Biochemist: A tryptophan sits beside a proline in one loop of this site on a bacterial adenine phosphoribosyltransferase, and a 64-residue minibinder is modelled against it.

The target sequence: MNRENSTPTEKYDYGKSCEYIKNRVRSIPDWPIEGVIFRDITTLLQDTKAHRAICRIFYDRYRDQNIDKVVGIDARGFLFGSVLAYKLDVGFIPIRKKGKLPYKTISESYSLEYGEGTVEIHEDALTRGERVVIIDDLMATGGTIGAAVNLVDKLGGDIVECAFVVELPDLKGREKLGDRKAFSIVEFEGE

The starting binder: MKKKYTSKDGPFSDSGFPSNNEVFETDDKKEFIEKLKEKIKEYGKDALSEQIIAIFILQIKKLQ

A model of the two together, with the target as the first chain:
Amino acid sequence: MNRENSTPTEKYDYGKSCEYIKNRVRSIPDWPIEGVIFRDITTLLQDTKAHRAICRIFYDRYRDQNIDKVVGIDARGFLFGSVLAYKLDVGFIPIRKKGKLPYKTISESYSLEYGEGTVEIHEDALTRGERVVIIDDLMATGGTIGAAVNLVDKLGGDIVECAFVVELPDLKGREKLGDRKAFSIVEFEGE
Amino acid sequence: MKKKYTSKDGPFSDSGFPSNNEVFETDDKKEFIEKLKEKIKEYGKDALSEQIIAIFILQIKKLQ
Repeated sequence: MNRENSTPTEKYDYGKSCEYIKNRVRSIPDWPIEGVIFRDITTLLQDTKAHRAICRIFYDRYRDQNIDKVVGIDARGFLFGSVLAYKLDVGFIPIRKKGKLPYKTISESYSLEYGEGTVEIHEDALTRGERVVIIDDLMATGGTIGAAVNLVDKLGGDIVECAFVVELPDLKGREKLGDRKAFSIVEFEGE
Repeated sequence: MKKKYTSKDGPFSDSGFPSNNEVFETDDKKEFIEKLKEKIKEYGKDALSEQIIAIFILQIKKLQ
């Protein structure tokens, strides 16, 4: 039995949807520098078929997992996380870059080869034992999601999964997660 | 043999979406490497996406 057999009444072809979504990502060659390909997800927001498919995939995946909160990462994780939270009928919690949230926060930094990033969450965002999904648009090096996991852990949240629309596996971001579960709708190999 | 090294990104400040607000171009490889390091350091605190930061790190490694 595969995942498709868990669908209650109508078969939904997630393989065709994932392929459609992948084909709609705008791949921009030689931007921001020559010799690279930037993966731009704005076309997924513009195309209602792609947007619906993404939101359906996430909803169908988490609807029966007793999720208490959806945590979304600044800023593009908000675009998908807010929809998932609405469909699951649960609260949405933002994780933002340093200095963006008002009121009392906790913060977590992550190292970059030539710098660092810092993200924050409200100190009262979660109650201990709440089950959460952490969502972002893209998994690259895993620095941001690793810091987000640490913030949720500090608040006592039970991380069910980290979810992404796009993953760049060559950047080895999953290694930042250890044995934590991660899900990505589409992957791009190469840089 | 001189190459032009161009970066077409800009500070994303608050949006999280990439832009063409800042163009840097040079034919000096060492100057370009130092500019990319400066961008990572400055923007790693603010708004550069992990995808762009990863691109810059990989490019620095290729050029060195």

Structural biologist: That is the target's W31, contacted by the binder's first strand and the following loop, while the binder's second helix supplies most other contacts. All structures here are computed, and so is every verdict on whether binding rises, falls or holds. Each design is compared with its parent, the best so far.

Biochemist: How do Q51N, I55H and L58M together change affinity?

Structural biologist: They probably lower it sharply. In the binder's second helix, Q51 lies against target F38, R39, L138 and L168 and hydrogen-bonds to the R39 backbone. Binder I55 meets target P32, I33 and V36, and binder L58 meets target L171. The variant has no reliable placement. A shorter amide or a polar ring could be responsible, but the mutations can't be separated.

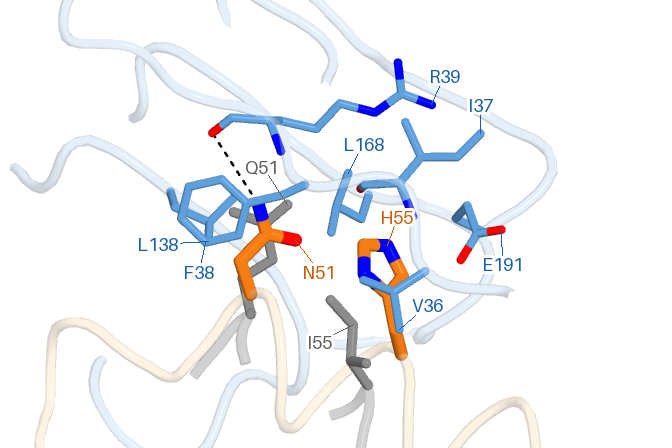
Q51N and I55H near target V36, F38, R39 and L138, with old side chains gray, new ones orange and target residues blue. In every panel, a dashed line is a polar contact in that particular model; some don't hold up in repeat predictions, and the text doesn't count them.

Biochemist: Does the design with K8Y, G16L and F56V lose or gain affinity?

Structural biologist: Neither, by prediction. On the binder's first strand, Y8 keeps the backbone hydrogen bond to target P32 and packs against it as well as W31. Loop residue L16 adds target A75, and helical V56 trades target P32 for I33. Binder I55 loses both P32 and I33, so gains and losses may cancel. The parent stays.

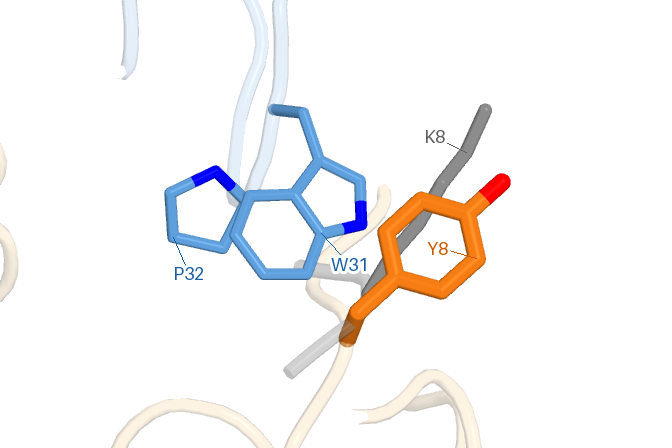
K8Y beside target W31 and P32.

Biochemist: Does Q51F alone strengthen, weaken or preserve binding?

Structural biologist: It weakens it greatly, by this estimate, and the binder's placement becomes uncertain. Phenylalanine might seem to suit the target's F38 and leucines, but it is bulkier than glutamine and its ring cannot hydrogen-bond to the target's R39 backbone.

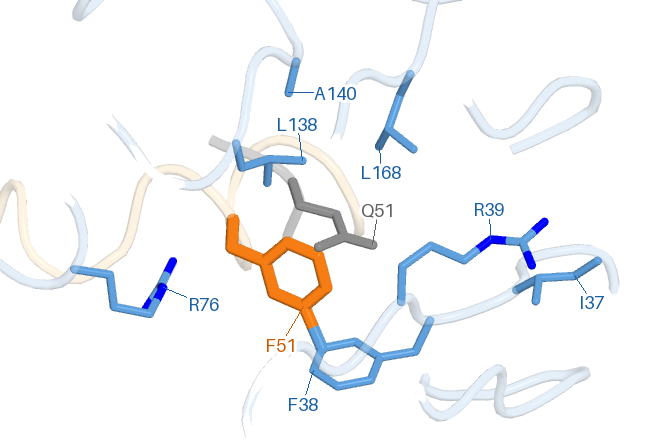
Q51F among target F38, R39, L138 and L168.

Biochemist: With A47D, I52F and A54S, does the binder hold on as well as before?

Structural biologist: No, it is predicted to hold less well. Loop residue A47 only grazes target K97, while in the second helix I52 rests on target W31 and F38, and A54 on target L171. Added bulk or polarity might disturb those nonpolar contacts, but no dependable arrangement emerges to check.

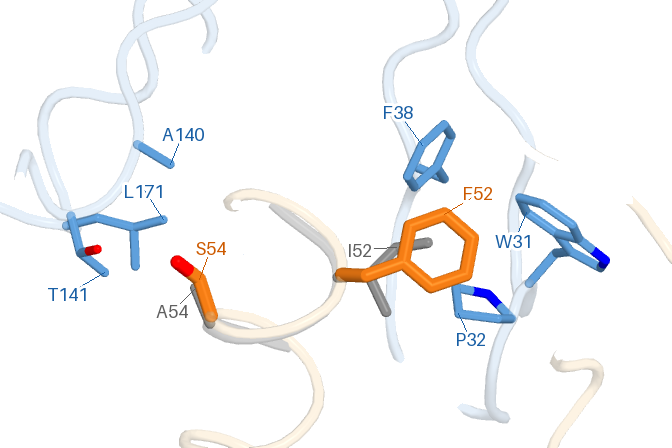
I52F and A54S near target W31, F38 and L171.

Biochemist: What would you expect from A47D by itself?

Structural biologist: Expect roughly unchanged binding. The aspartate forms a salt bridge with target K100, perhaps worth little once the cost of shedding water is paid. It isn't kept, but it suggests the previous loss involved I52F, A54S or both.

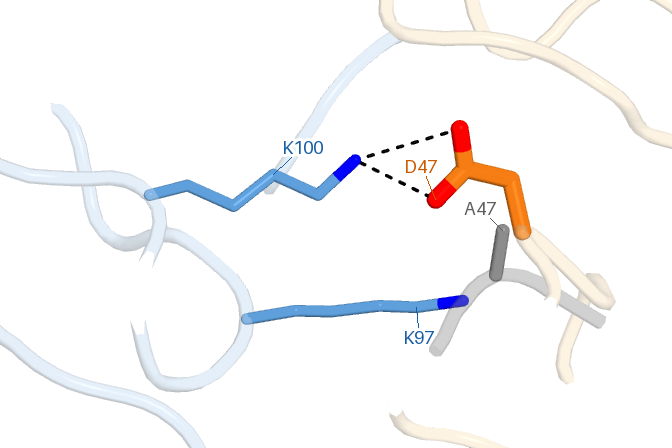
A47D with target K97 and K100.

Biochemist: Would a Q51W design beat the parent?

Structural biologist: Probably not; it would fall far short. No convincing complex is predicted. Tryptophan can donate a hydrogen bond, but its large, rigid ring presumably can't reproduce glutamine's fit against target F38, R39 and L138.

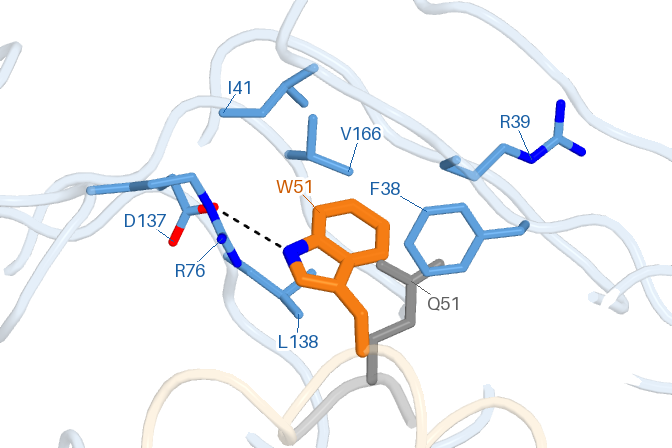
Q51W near target F38, R39, R76 and L138.

Biochemist: How do K8A, I57F and K61L change affinity?

Structural biologist: They probably lower it a great deal. Alanine gives up the binder's K8 side chain on target W31. In the second helix, phenylalanine enlarges I57 against target E113 and Y114, and leucine cannot keep K61's salt bridge to E113. Any of these could contribute, and the new contacts are unresolved.

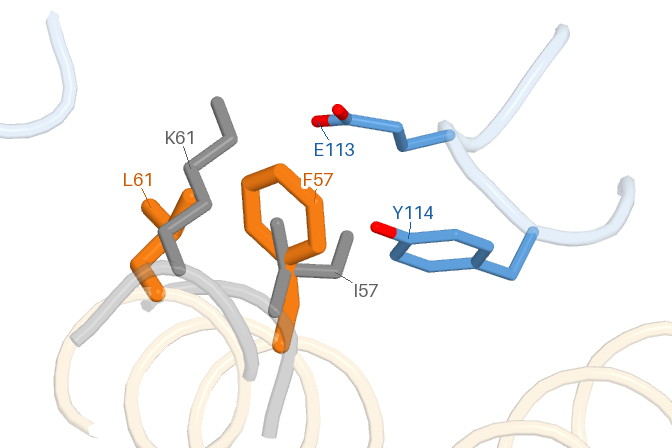
I57F and K61L, laid onto the parent's pose, beside target E113 and Y114.

Biochemist: Is affinity lost or gained with E50Y, I53V and I60M?

Structural biologist: The prediction is a heavy loss, without a settled binding mode. Binder E50 hydrogen-bonds to the backbone of target G143 and T144 and to the T144 side chain, a job tyrosine seems poorly shaped for. But binder I53, on target L112, and binder I60, on target Y114, change too, so the cause remains open.

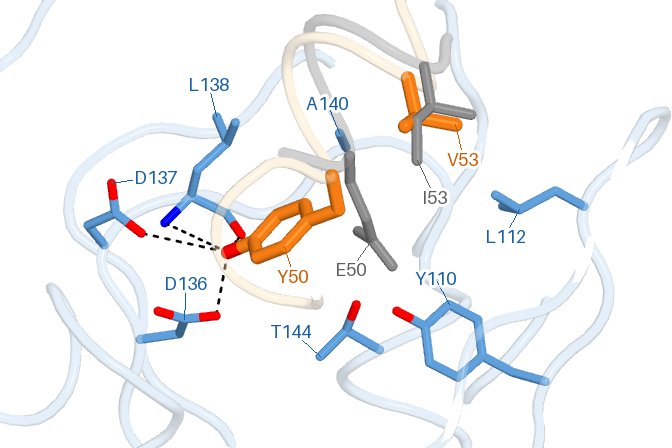
E50Y and I53V near target L112, A140 and T144.

Biochemist: What is your estimate for I40V with L48G?

Structural biologist: They strengthen binding, by this estimate, and give a new parent. In the binder's first helix, V40 keeps target Y114 and adds L112. Loop residue L48 has no consistent contact, whereas G48 makes a backbone hydrogen bond to target R76. Binder D46 also pairs with target K97. Smaller side chains may let this region settle closer, though neither mutation can be credited alone.

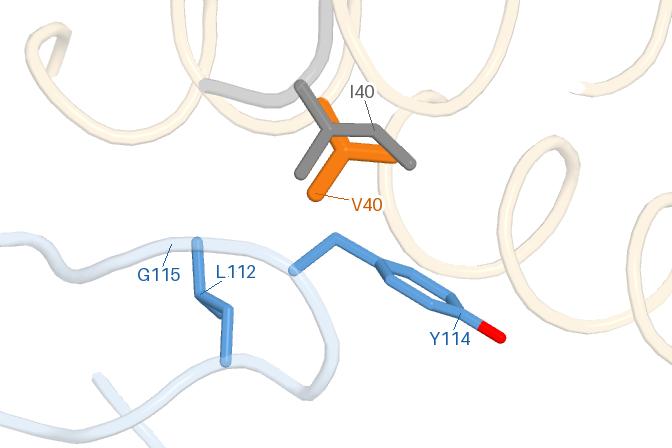
I40V beside target L112, Y114 and G115.

Biochemist: Does that parent hold on as well with Q51M?

Structural biologist: No, it is expected to hold far less well, and its position is no longer well defined. Methionine is close to glutamine in size but lacks the amide that bonds to the target's R39 backbone. That suggests filling the space is insufficient.

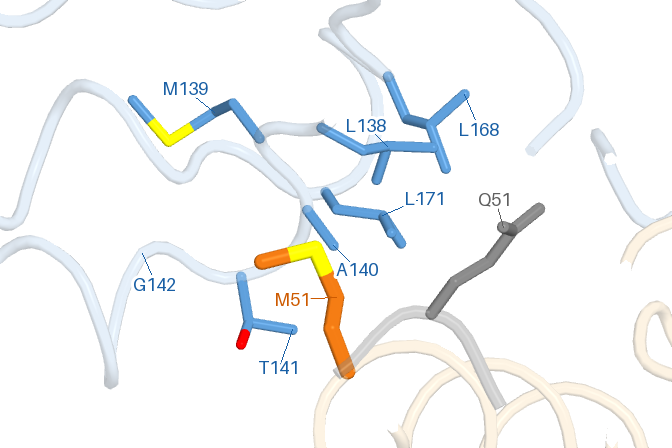
Q51M, laid onto the parent's pose, near target L138, A140 and L168.

Biochemist: What would you expect from S7N?

Structural biologist: Expect much weaker binding. S7, on the binder's first strand, only brushes target P32 and I33, and the variant yields no trustworthy complex. A larger polar group may suit those nonpolar neighbours badly, but such slight contact doesn't explain so large a drop.

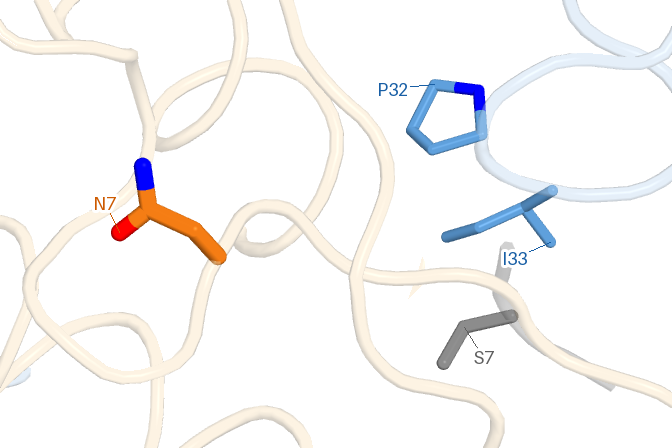
S7N, laid onto the parent's pose, near target P32 and I33.

Biochemist: Would S15L, A47P and I53V together beat the parent?

Structural biologist: Most likely, yes, so all three carry forward. In this parent, binder A47 touches target D74 and K97; proline keeps both, adds V119 and T144, and may stiffen the binder's loop. Binder L15 only skims target A75 and R76, and binder V53 stays on target L112. Binder E50 also gains a hydrogen bond to the target's A140 backbone. The credit can't be divided, but I53V is tolerated here, which points toward E50Y or I60M in the earlier loss.

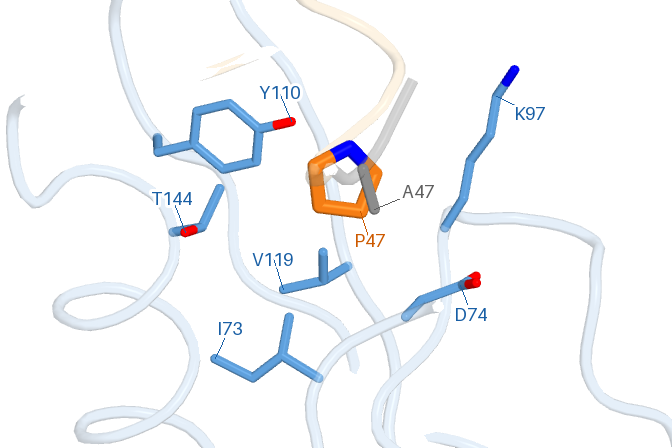
A47P among target D74, K97, V119 and T144.

Biochemist: How does E50R change affinity?

Structural biologist: It probably lowers it severely, leaving no credible placement. Binder E50 now hydrogen-bonds to the backbone of target A140, T141, G142 and T144. Glycine- and threonine-rich loops like this often cradle an anion with their backbone NH groups, so a longer, positive side chain is a likely mismatch.

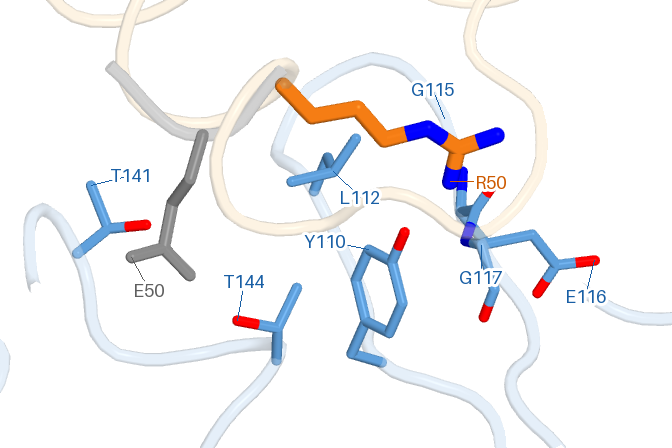
E50R, laid onto the parent's pose, near target Y110, T141 and T144.

Biochemist: Does F56L lose or gain affinity?

Structural biologist: It is predicted to lose affinity. F56, in the binder's second helix, rests on target P32, while leucine scarcely reaches P32 or I33. Aromatic rings pack well against proline, which may be the reason. The earlier F56V design held level, but there the accompanying Y8 also lay against P32 and may have compensated.

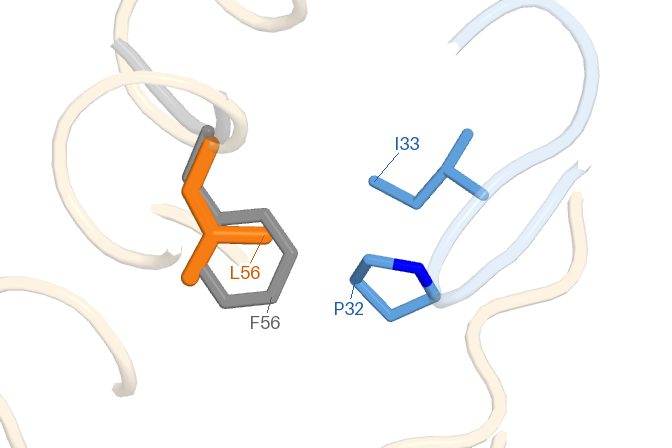
F56L beside target P32 and I33.

Biochemist: Does S7L strengthen, weaken or preserve binding?

Structural biologist: It strengthens it, by this estimate, and joins the parent. Leucine turns serine's glancing contact into real packing on target P32, while binder I57 shifts from target Y114 to E113. Since the similarly sized asparagine fares badly, nonpolar character seems to be what helps.

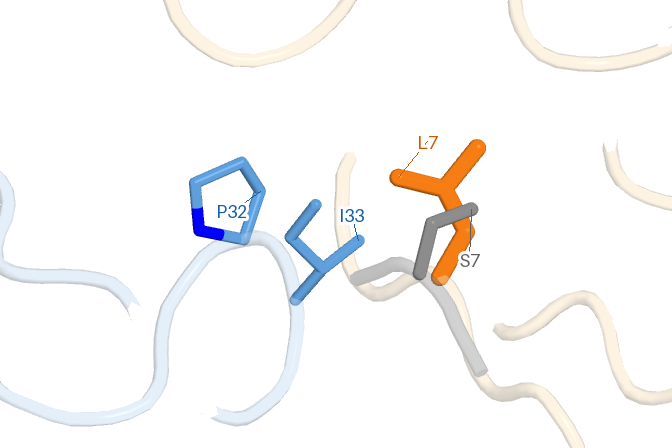
S7L beside target P32 and I33.

Biochemist: Does a Q51D design hold on as well?

Structural biologist: No, it is predicted to hold far more weakly. Aspartate still touches target F38 and L138, but loses L168 and R39, including the backbone hydrogen bond. It is shorter than glutamine and puts a charge among nonpolar groups. Taken with the other replacements, that suggests the site needs both glutamine's reach and its neutral amide.

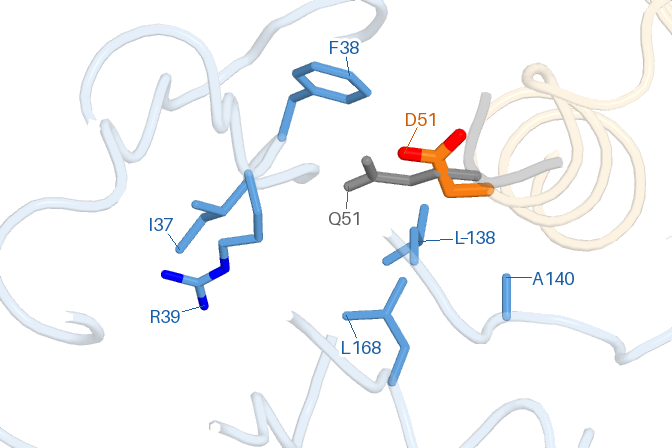
Q51D among target F38, R39, L138 and L168.

Biochemist: What would you expect from F12L?

Structural biologist: Expect stronger binding, probably, so it is kept. Neither residue at this binder loop position makes lasting contact with the target. Elsewhere, binder L58 regains target L171 and binder G16 loses its hydrogen bond to target R76. The contacts don't explain the gain, which may be indirect.

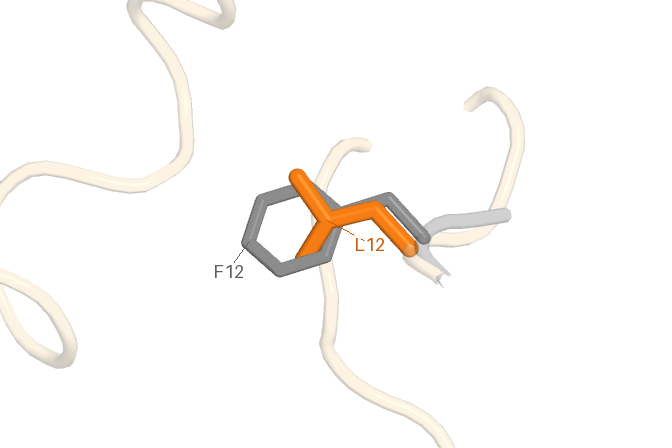
F12L, with no target residue close enough to be drawn.

Biochemist: Would F32Y, I55P and I60P together beat the parent?

Structural biologist: Probably not; they would fall well short, with no clear bound arrangement. F32, in the binder's first helix, hardly reaches target I33. Binder I55 rests on target P32 and V36, and binder I60 on target Y114. Proline lacks the backbone NH that a helix relies on, so two of them plausibly disrupt the second helix, though no mutation is isolated.

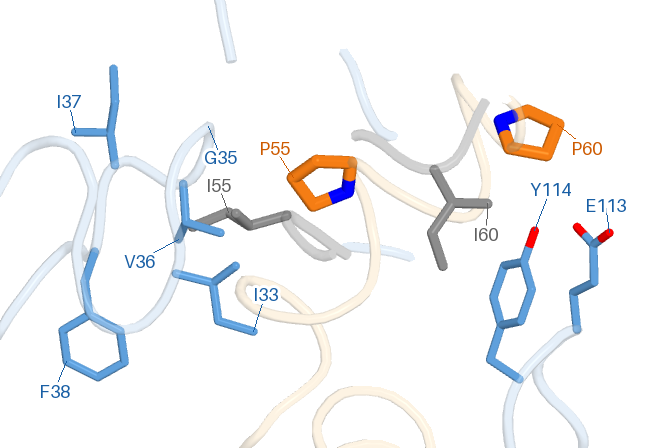
I55P and I60P near target I33, V36 and Y114.

Biochemist: Which design is best overall?

Structural biologist: The one combining S7L, F12L, S15L, I40V, A47P, L48G and I53V. It is predicted to bind far better than the start, with a confidently modelled interface.

Its sequence: MKKKYTLKDGPLSDLGFPSNNEVFETDDKKEFIEKLKEKVKEYGKDPGSEQIVAIFILQIKKLQ

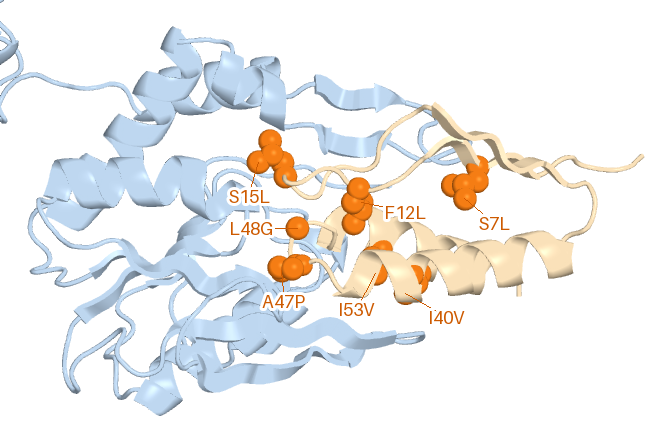
The whole final complex, with the target pale blue, the binder pale orange and side chains that differ from the start as orange spheres.

Biochemist: So what does this target want from a binder?

Structural biologist: The predictions favor two polar anchors in the second helix: glutamine at 51, reaching the target's R39 backbone, and glutamate at 50, cradled by target A140 through T144. Around them they favor nonpolar cover for the target's W31 loop, notably binder L7 and F56 on target P32, with I52 and I55 alongside. Binder V40 and V53 meet target L112, and I60 meets Y114. Compact P47 and G48 suit the approach to target K97 and R76, although their benefit appears only in combinations.

They argue against replacing Q51, reversing the charge at 50, putting asparagine at 7, trimming F56 on its own and, less directly, placing prolines within the second helix. An extra salt bridge, as at 47, need not improve predicted binding.